Scientist: How can a small helical binder cover a protein's greasy side chains while satisfying the polar and charged groups beside them? Our target is an HTH cro/C1-type domain-containing protein from Nocardiaceae.

Its sequence is: MANLELDRDGLERLRRFAHITTDGQLAERIGVDPATVSRILSGKCAPGTKFIAGLLSEFGTDRFDDVFVVTDDRVIVPGNGG

The starting minibinder is: DDEEALRVLAEQLQALIDVSERNIRRARRQIRRARGRGRALQRALRRRLRRLRRNYRRFVRRHRAVVAALQ

Here is the predicted structure of the unmutated complex.
């Protein structure tokens, strides 16, 4: 089963680099509700599509591997990707 | 539910594709604006554009595979 999971250490490094010191600042930068950001960062819920898209829209999709991990690669089938 | 998980993943990948297209357009504008501002800056911006395009192709390929798995 394939999932996008947050790399918490990677996000912390990005936040330090970008000088984002509070969850509220992160929420404002990426356009996601602060309570939702807090729940995601505390592990109470998984990052949803809005969080994923907002984060990468702000920082660039070239940072995808820095802040996310794809679990369970069984969905990726060689030769089916055409 | 595996089918539900694949549908969520397809939605996430579509959003990543849309973001990638916007990021690529912005990166191309940055290259144009950096015209005449030094070869090192131009090279760095072009390297970033290549990384953006590589991830875009990854998202498109995986989205296609996920959609195929739902059929």
């Amino acid at each position: 089963m394939a999932n996008l999971e947050l790399d918490r250490d990677g996000l912390e490094r990005l936040r330090r680099f970008a000088h984002i010191t509070t969850d509220g600042q992160l929420a404002e930068r990426i356009g996601v509700d602060p309570a939702t950001v807090s729940r995601i960062l505390s592990g109470k819920c998984a990052p949803g599509t809005k969080f994923i898209a907002g984060l990468l829209s702000e920082f660039g999709t070239d940072r995808f591997d820095d802040v996310f991990v794809v679990t369970d690669d069984r969905v990726i089938v060689p030769g089916n990707g055409g | 539910d595996d089918e539900e998980a694949l549908r969520v993943l397809a939605e996430q990948l579509q959003a990543l594709i849309d973001v990638s297209e916007r990021n690529i357009r912005r990166a191309r504008r940055q290259i144009r604006r950096a015209r005449g501002r030094g070869r090192a800056l131009q090279r760095a911006l072009r390297r970033r554009l290549r990384r953006l395009r590589r991830n875009y192709r990854r998202f498109v390929r995986r989205h296609r595979a996920v959609v195929a798995a739902l059929q």

Colleague: All the structures and binding effects here are computed, not measured. Each round is compared with the parent, the best design so far.

Scientist: The binder's A5 rests on target M1, and its E11 grazes T49. Would skipping A5→V with E11→Q mean missing a better binder?

Colleague: No, predicted binding falls sharply. No reliable pose emerges, so neither replacement can be singled out.

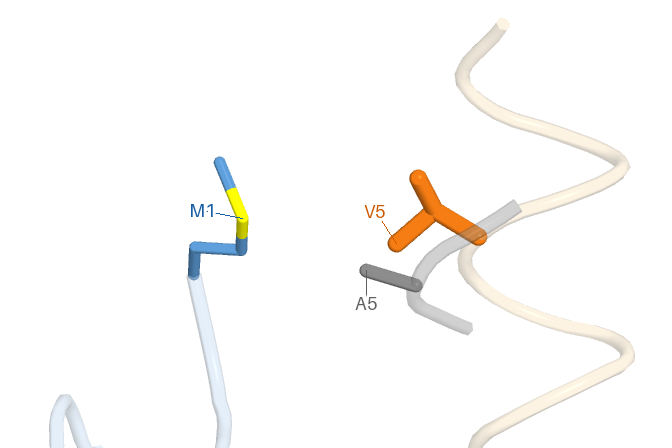
A5→V overlaid on the parent's pose near M1, with the old side chain gray, the new orange and target residues blue. The close-ups each come from a single predicted structure, whose polar contacts are dashed; the text counts only contacts that most of the models share.

Scientist: Next come A5→R, again at target M1, and N23→D, where the asparagine hydrogen-bonds to target T61. Should I worry?

Colleague: No, binding is predicted to improve, and this becomes the parent. R5 keeps M1 and adds a hydrogen bond to target N3, while D23 preserves the T61 bonds. Arginine's reach may help, though the replacements aren't separated.

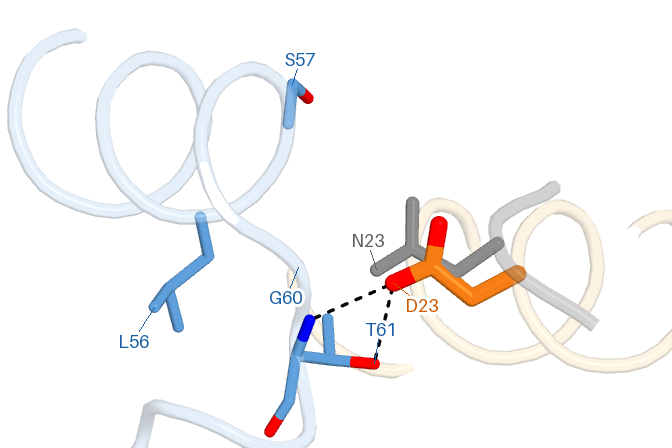
N23→D near target L56, S57, G60 and T61.

Scientist: Binder L9 touches target A2, and D23 holds T61. True or false: L9→R with D23→N outperforms the parent.

Colleague: False, it's predicted to do far worse, with no dependable pose. The starting design accommodates N23, so I suspect the new charge at position 9.

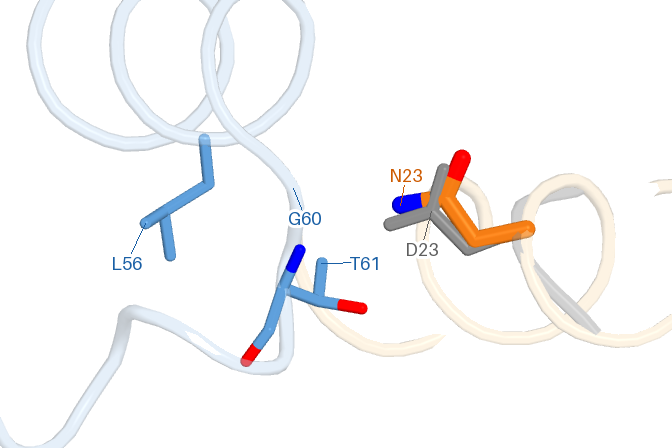
D23→N overlaid on the parent's pose, near target L56, G60 and T61.

Scientist: Binder Q12 lies against target T49 and I52, and N55 hydrogen-bonds to T61's backbone. Do Q12→H and N55→R make it less sticky?

Colleague: Yes, much less, by prediction. The pose is uncertain, but a rigid ring or a long arginine might fit poorly there.

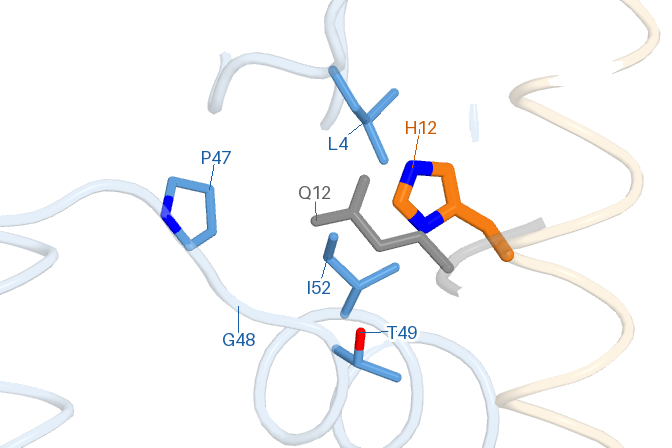
Q12→H near target L4, T49 and I52.

Scientist: Q12→D changes that same T49 and I52 contact, and R58→L replaces a salt-bridge partner of target D65. Is this pair worth keeping?

Colleague: No, modelled binding drops steeply, without a credible pose. Leucine cannot form the salt bridge, and aspartate may be uncomfortable beside oily I52.

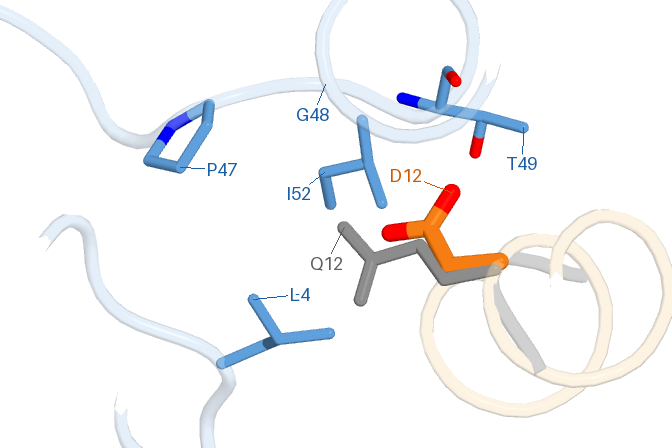
Q12→D overlaid on the parent's pose, near target L4, T49 and I52.

Scientist: Might R58→F with F59→Y wreck binding? The arginine pairs with target D65, and the phenylalanine meets F64.

Colleague: Yes, the prediction is far worse, and the binder finds no convincing placement. The lost charge or tyrosine's added hydroxyl could be responsible.

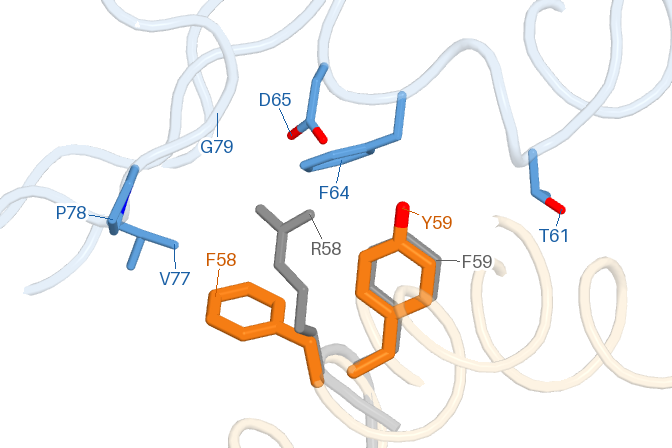
R58→F and F59→Y overlaid on the parent's pose, near target T61, F64 and D65.

Scientist: Binder V19 sits against target S57 and T61, and R62 against V70. True or false: V19→Q with R62→H beats the parent.

Colleague: False, it's expected to fall far short. With no trustworthy pose, I can only guess that glutamine is too long or polar for valine's spot.

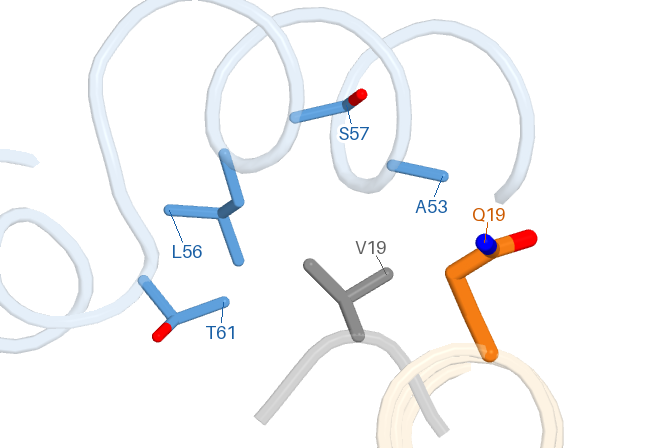
V19→Q near target A53, L56, S57 and T61.

Scientist: Binder E11 now leans on target T49, while R58 pairs with D65. Do E11→Y and R58→Y loosen the grip?

Colleague: Yes, greatly, in the model. The binder shifts: Y58 lands on target A2, L4, F64 and V70, Y11 has no steady partner, and R5 loses its N3 bond. The new packing apparently cannot repay the disruption.

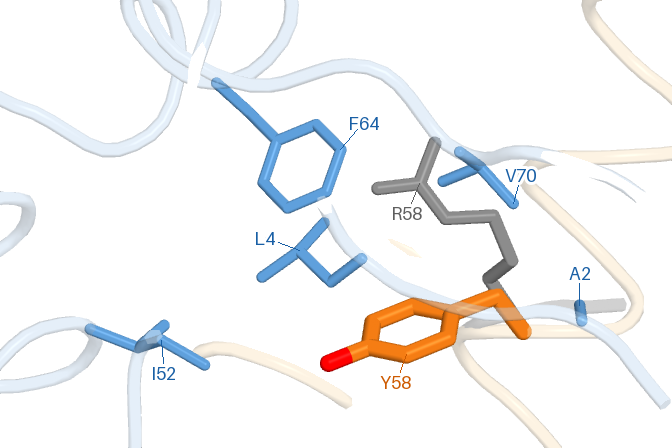
R58→Y, with the parent overlaid on the new pose, near target A2, L4, F64 and V70.

Scientist: Consider L13→F, D18→E, S20→A and R58→K. Binder L13 and D18 lack steady partners, S20 brushes target T61, and R58 bridges to D65. Would I miss anything by dropping this set?

Colleague: Yes, it's predicted to bind better and becomes the parent. F13 reaches target L4, A20 and F59 settle against T61, and K58 retains the salt bridge, while E18 stays unengaged. Extra nonpolar contact with the charge preserved is a plausible explanation for the set.

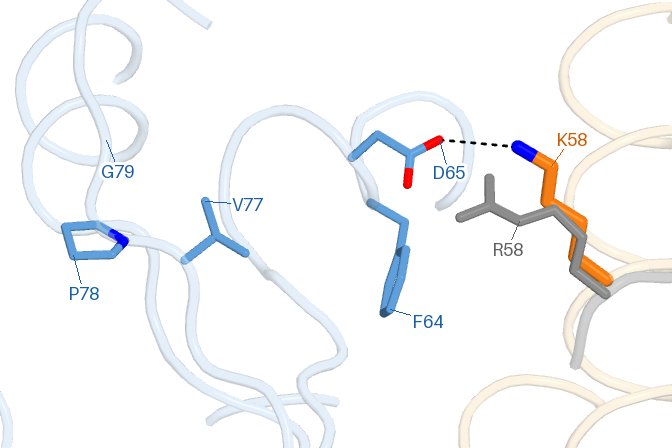
R58→K near target F64 and D65.

Scientist: Binder D23 and N55 both hydrogen-bond to target T61. Should D23→E with N55→D concern me?

Colleague: Yes, computed binding is much weaker. D55 bonds to T61 and D62's backbone, but E23 leaves T61 and merely skims S57. Glutamate may be too long, and D55 brings negative charge near the target's acidic D62.

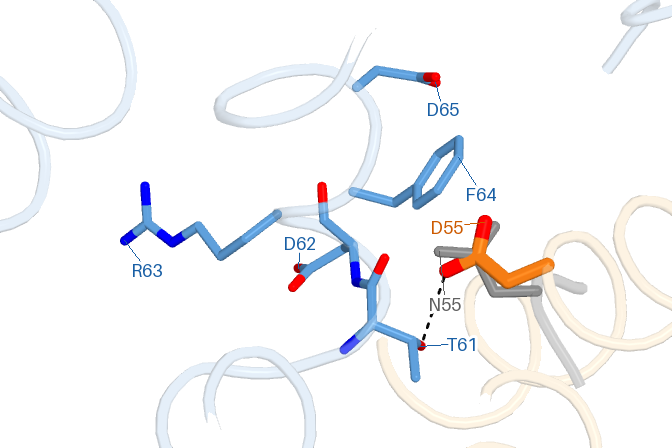
N55→D near target T61, D62 and D65.

Scientist: Binder E11 contacts target T49, R22 grazes S57, and R48 and R51 form salt bridges with D62. True or false: E11→D, R22→G, R48→E and R51→H together improve on the parent.

Colleague: False, predicted binding is far poorer. D11 hardly reaches T49, and the other three lose steady contact. Giving up the D62 salt bridges probably hurts, and glycine may destabilize the helix.

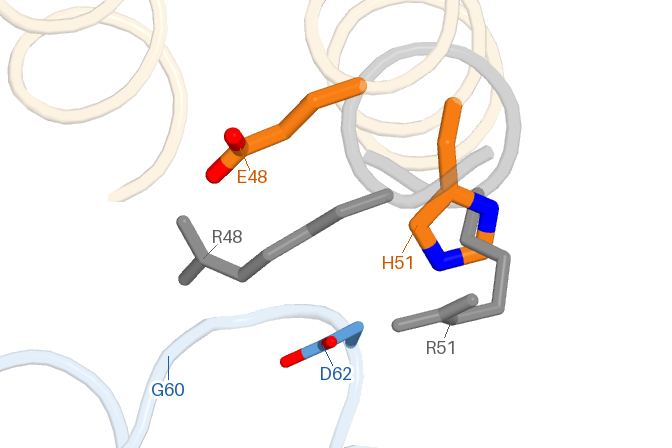
R48→E and R51→H near target G60 and D62.

Scientist: Binder E11 and Q12 share target T49, Q12 also meets I52, N55 bonds to T61, and R62 touches V70. Do E11→F, Q12→R, N55→S and R62→Y reduce stickiness?

Colleague: Yes, the predicted loss is large. Yet those contacts persist, R12 adds G48 and a hydrogen bond to T49, and Y62 adds I76. R5 loses its N3 bond, but the contacts don't really explain the decline.

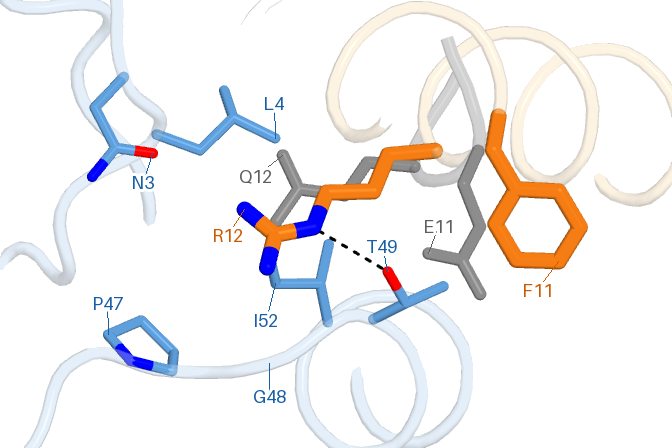
Q12→R and E11→F near target N3, G48, T49 and I52.

Scientist: Binder Q12 rests on target T49 and I52, while V66 has no steady partner. Should Q12→T with V66→A stay on the panel?

Colleague: Yes, it's expected to bind better, making it the parent. T12 keeps both contacts and hydrogen-bonds to T49; A66 remains unengaged. Binder F13 gains F64, L16 gains A53, and R22 bonds to S57. Compact threonine may let the helix seat better, though A66 could contribute.

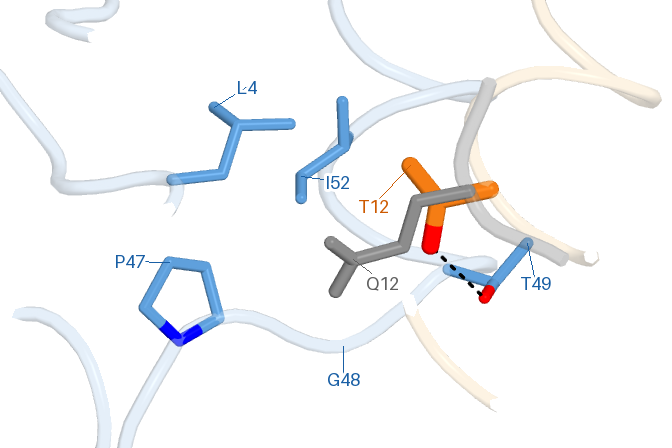
Q12→T near target L4, T49 and I52.

Scientist: Are V8→T and L52→A a risk? Binder V8 only brushes target T49, and L52 covers T61 and D62.

Colleague: Yes, binding is predicted to worsen. T8 remains marginal, A52 loses both partners, and A20 and D23 lose packing against T61. Leucine's bulk likely helps enclose that loop.

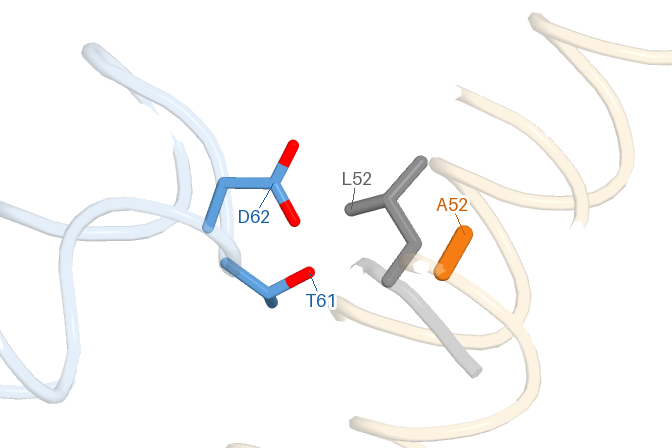
L52→A near target T61 and D62.

Scientist: Binder L6 touches target M1, and F59 lies against T61 and F64. True or false: L6→I with F59→W comes out ahead.

Colleague: False, the model puts it far behind. Both keep their partners, but E11 loses T49, F13 loses F64, and L16 loses A53. The larger ring may pry the neighboring helix away.

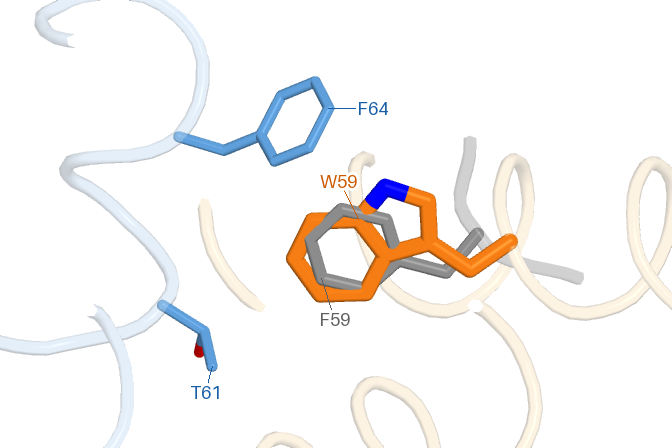
F59→W near target T61 and F64.

Scientist: Binder V19 meets target S57 and T61, and R48 pairs with D62. Is binding weaker with V19→M and R48→Y?

Colleague: Yes, it's predicted to decline. M19 adds A53 and L56, but L16 loses A53 and R22 its S57 bonds, suggesting crowding. Y48 touches D62 but cannot form a salt bridge.

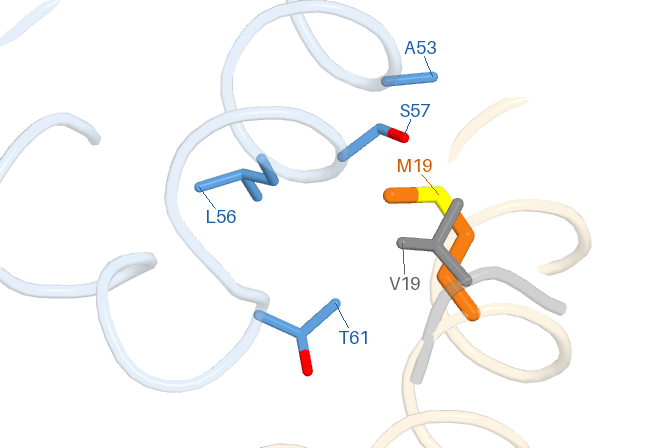
V19→M near target A53, L56, S57 and T61.

Scientist: Which design is best overall?

Colleague: The one carrying A5→R, Q12→T, L13→F, D18→E, S20→A, N23→D, R58→K and V66→A. Its modelled interface is confident, and it's predicted to bind far better than the start.

Its sequence is: DDEERLRVLAETFQALIEVAERDIRRARRQIRRARGRGRALQRALRRRLRRLRRNYRKFVRRHRAAVAALQ

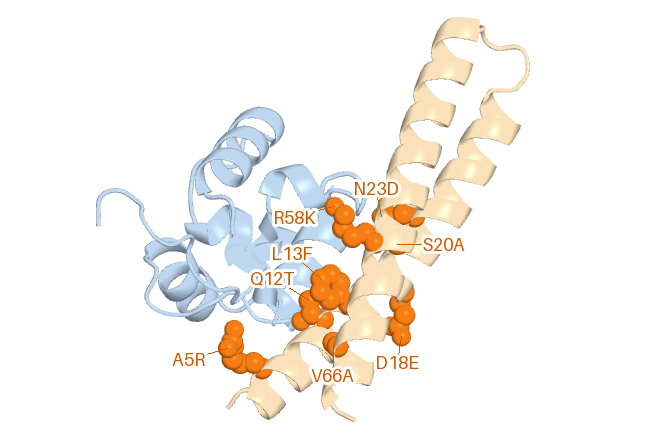
The final complex, with target pale blue, binder pale orange and changed side chains as orange spheres.

Scientist: So what does this target want?

Colleague: The predictions favor binder F13, L16 and F59 around target F64, with F13 also covering L4 and L16 covering I52, A53 and L56. Around target T61, they favor compact V19 and A20, bulkier L52, and short hydrogen-bonding D23 and N55. Binder T12 suits T49, R22 suits S57, and R5 reaches N3 and D73. Positive charges belong at binder positions 48 and 51 for D62, and 58 for D65.

Since replacements come in groups, individual preferences remain inferences. Still, the predictions argue against removing those salt bridges, enlarging positions 12, 19 or 59, lengthening 23, or shrinking 52.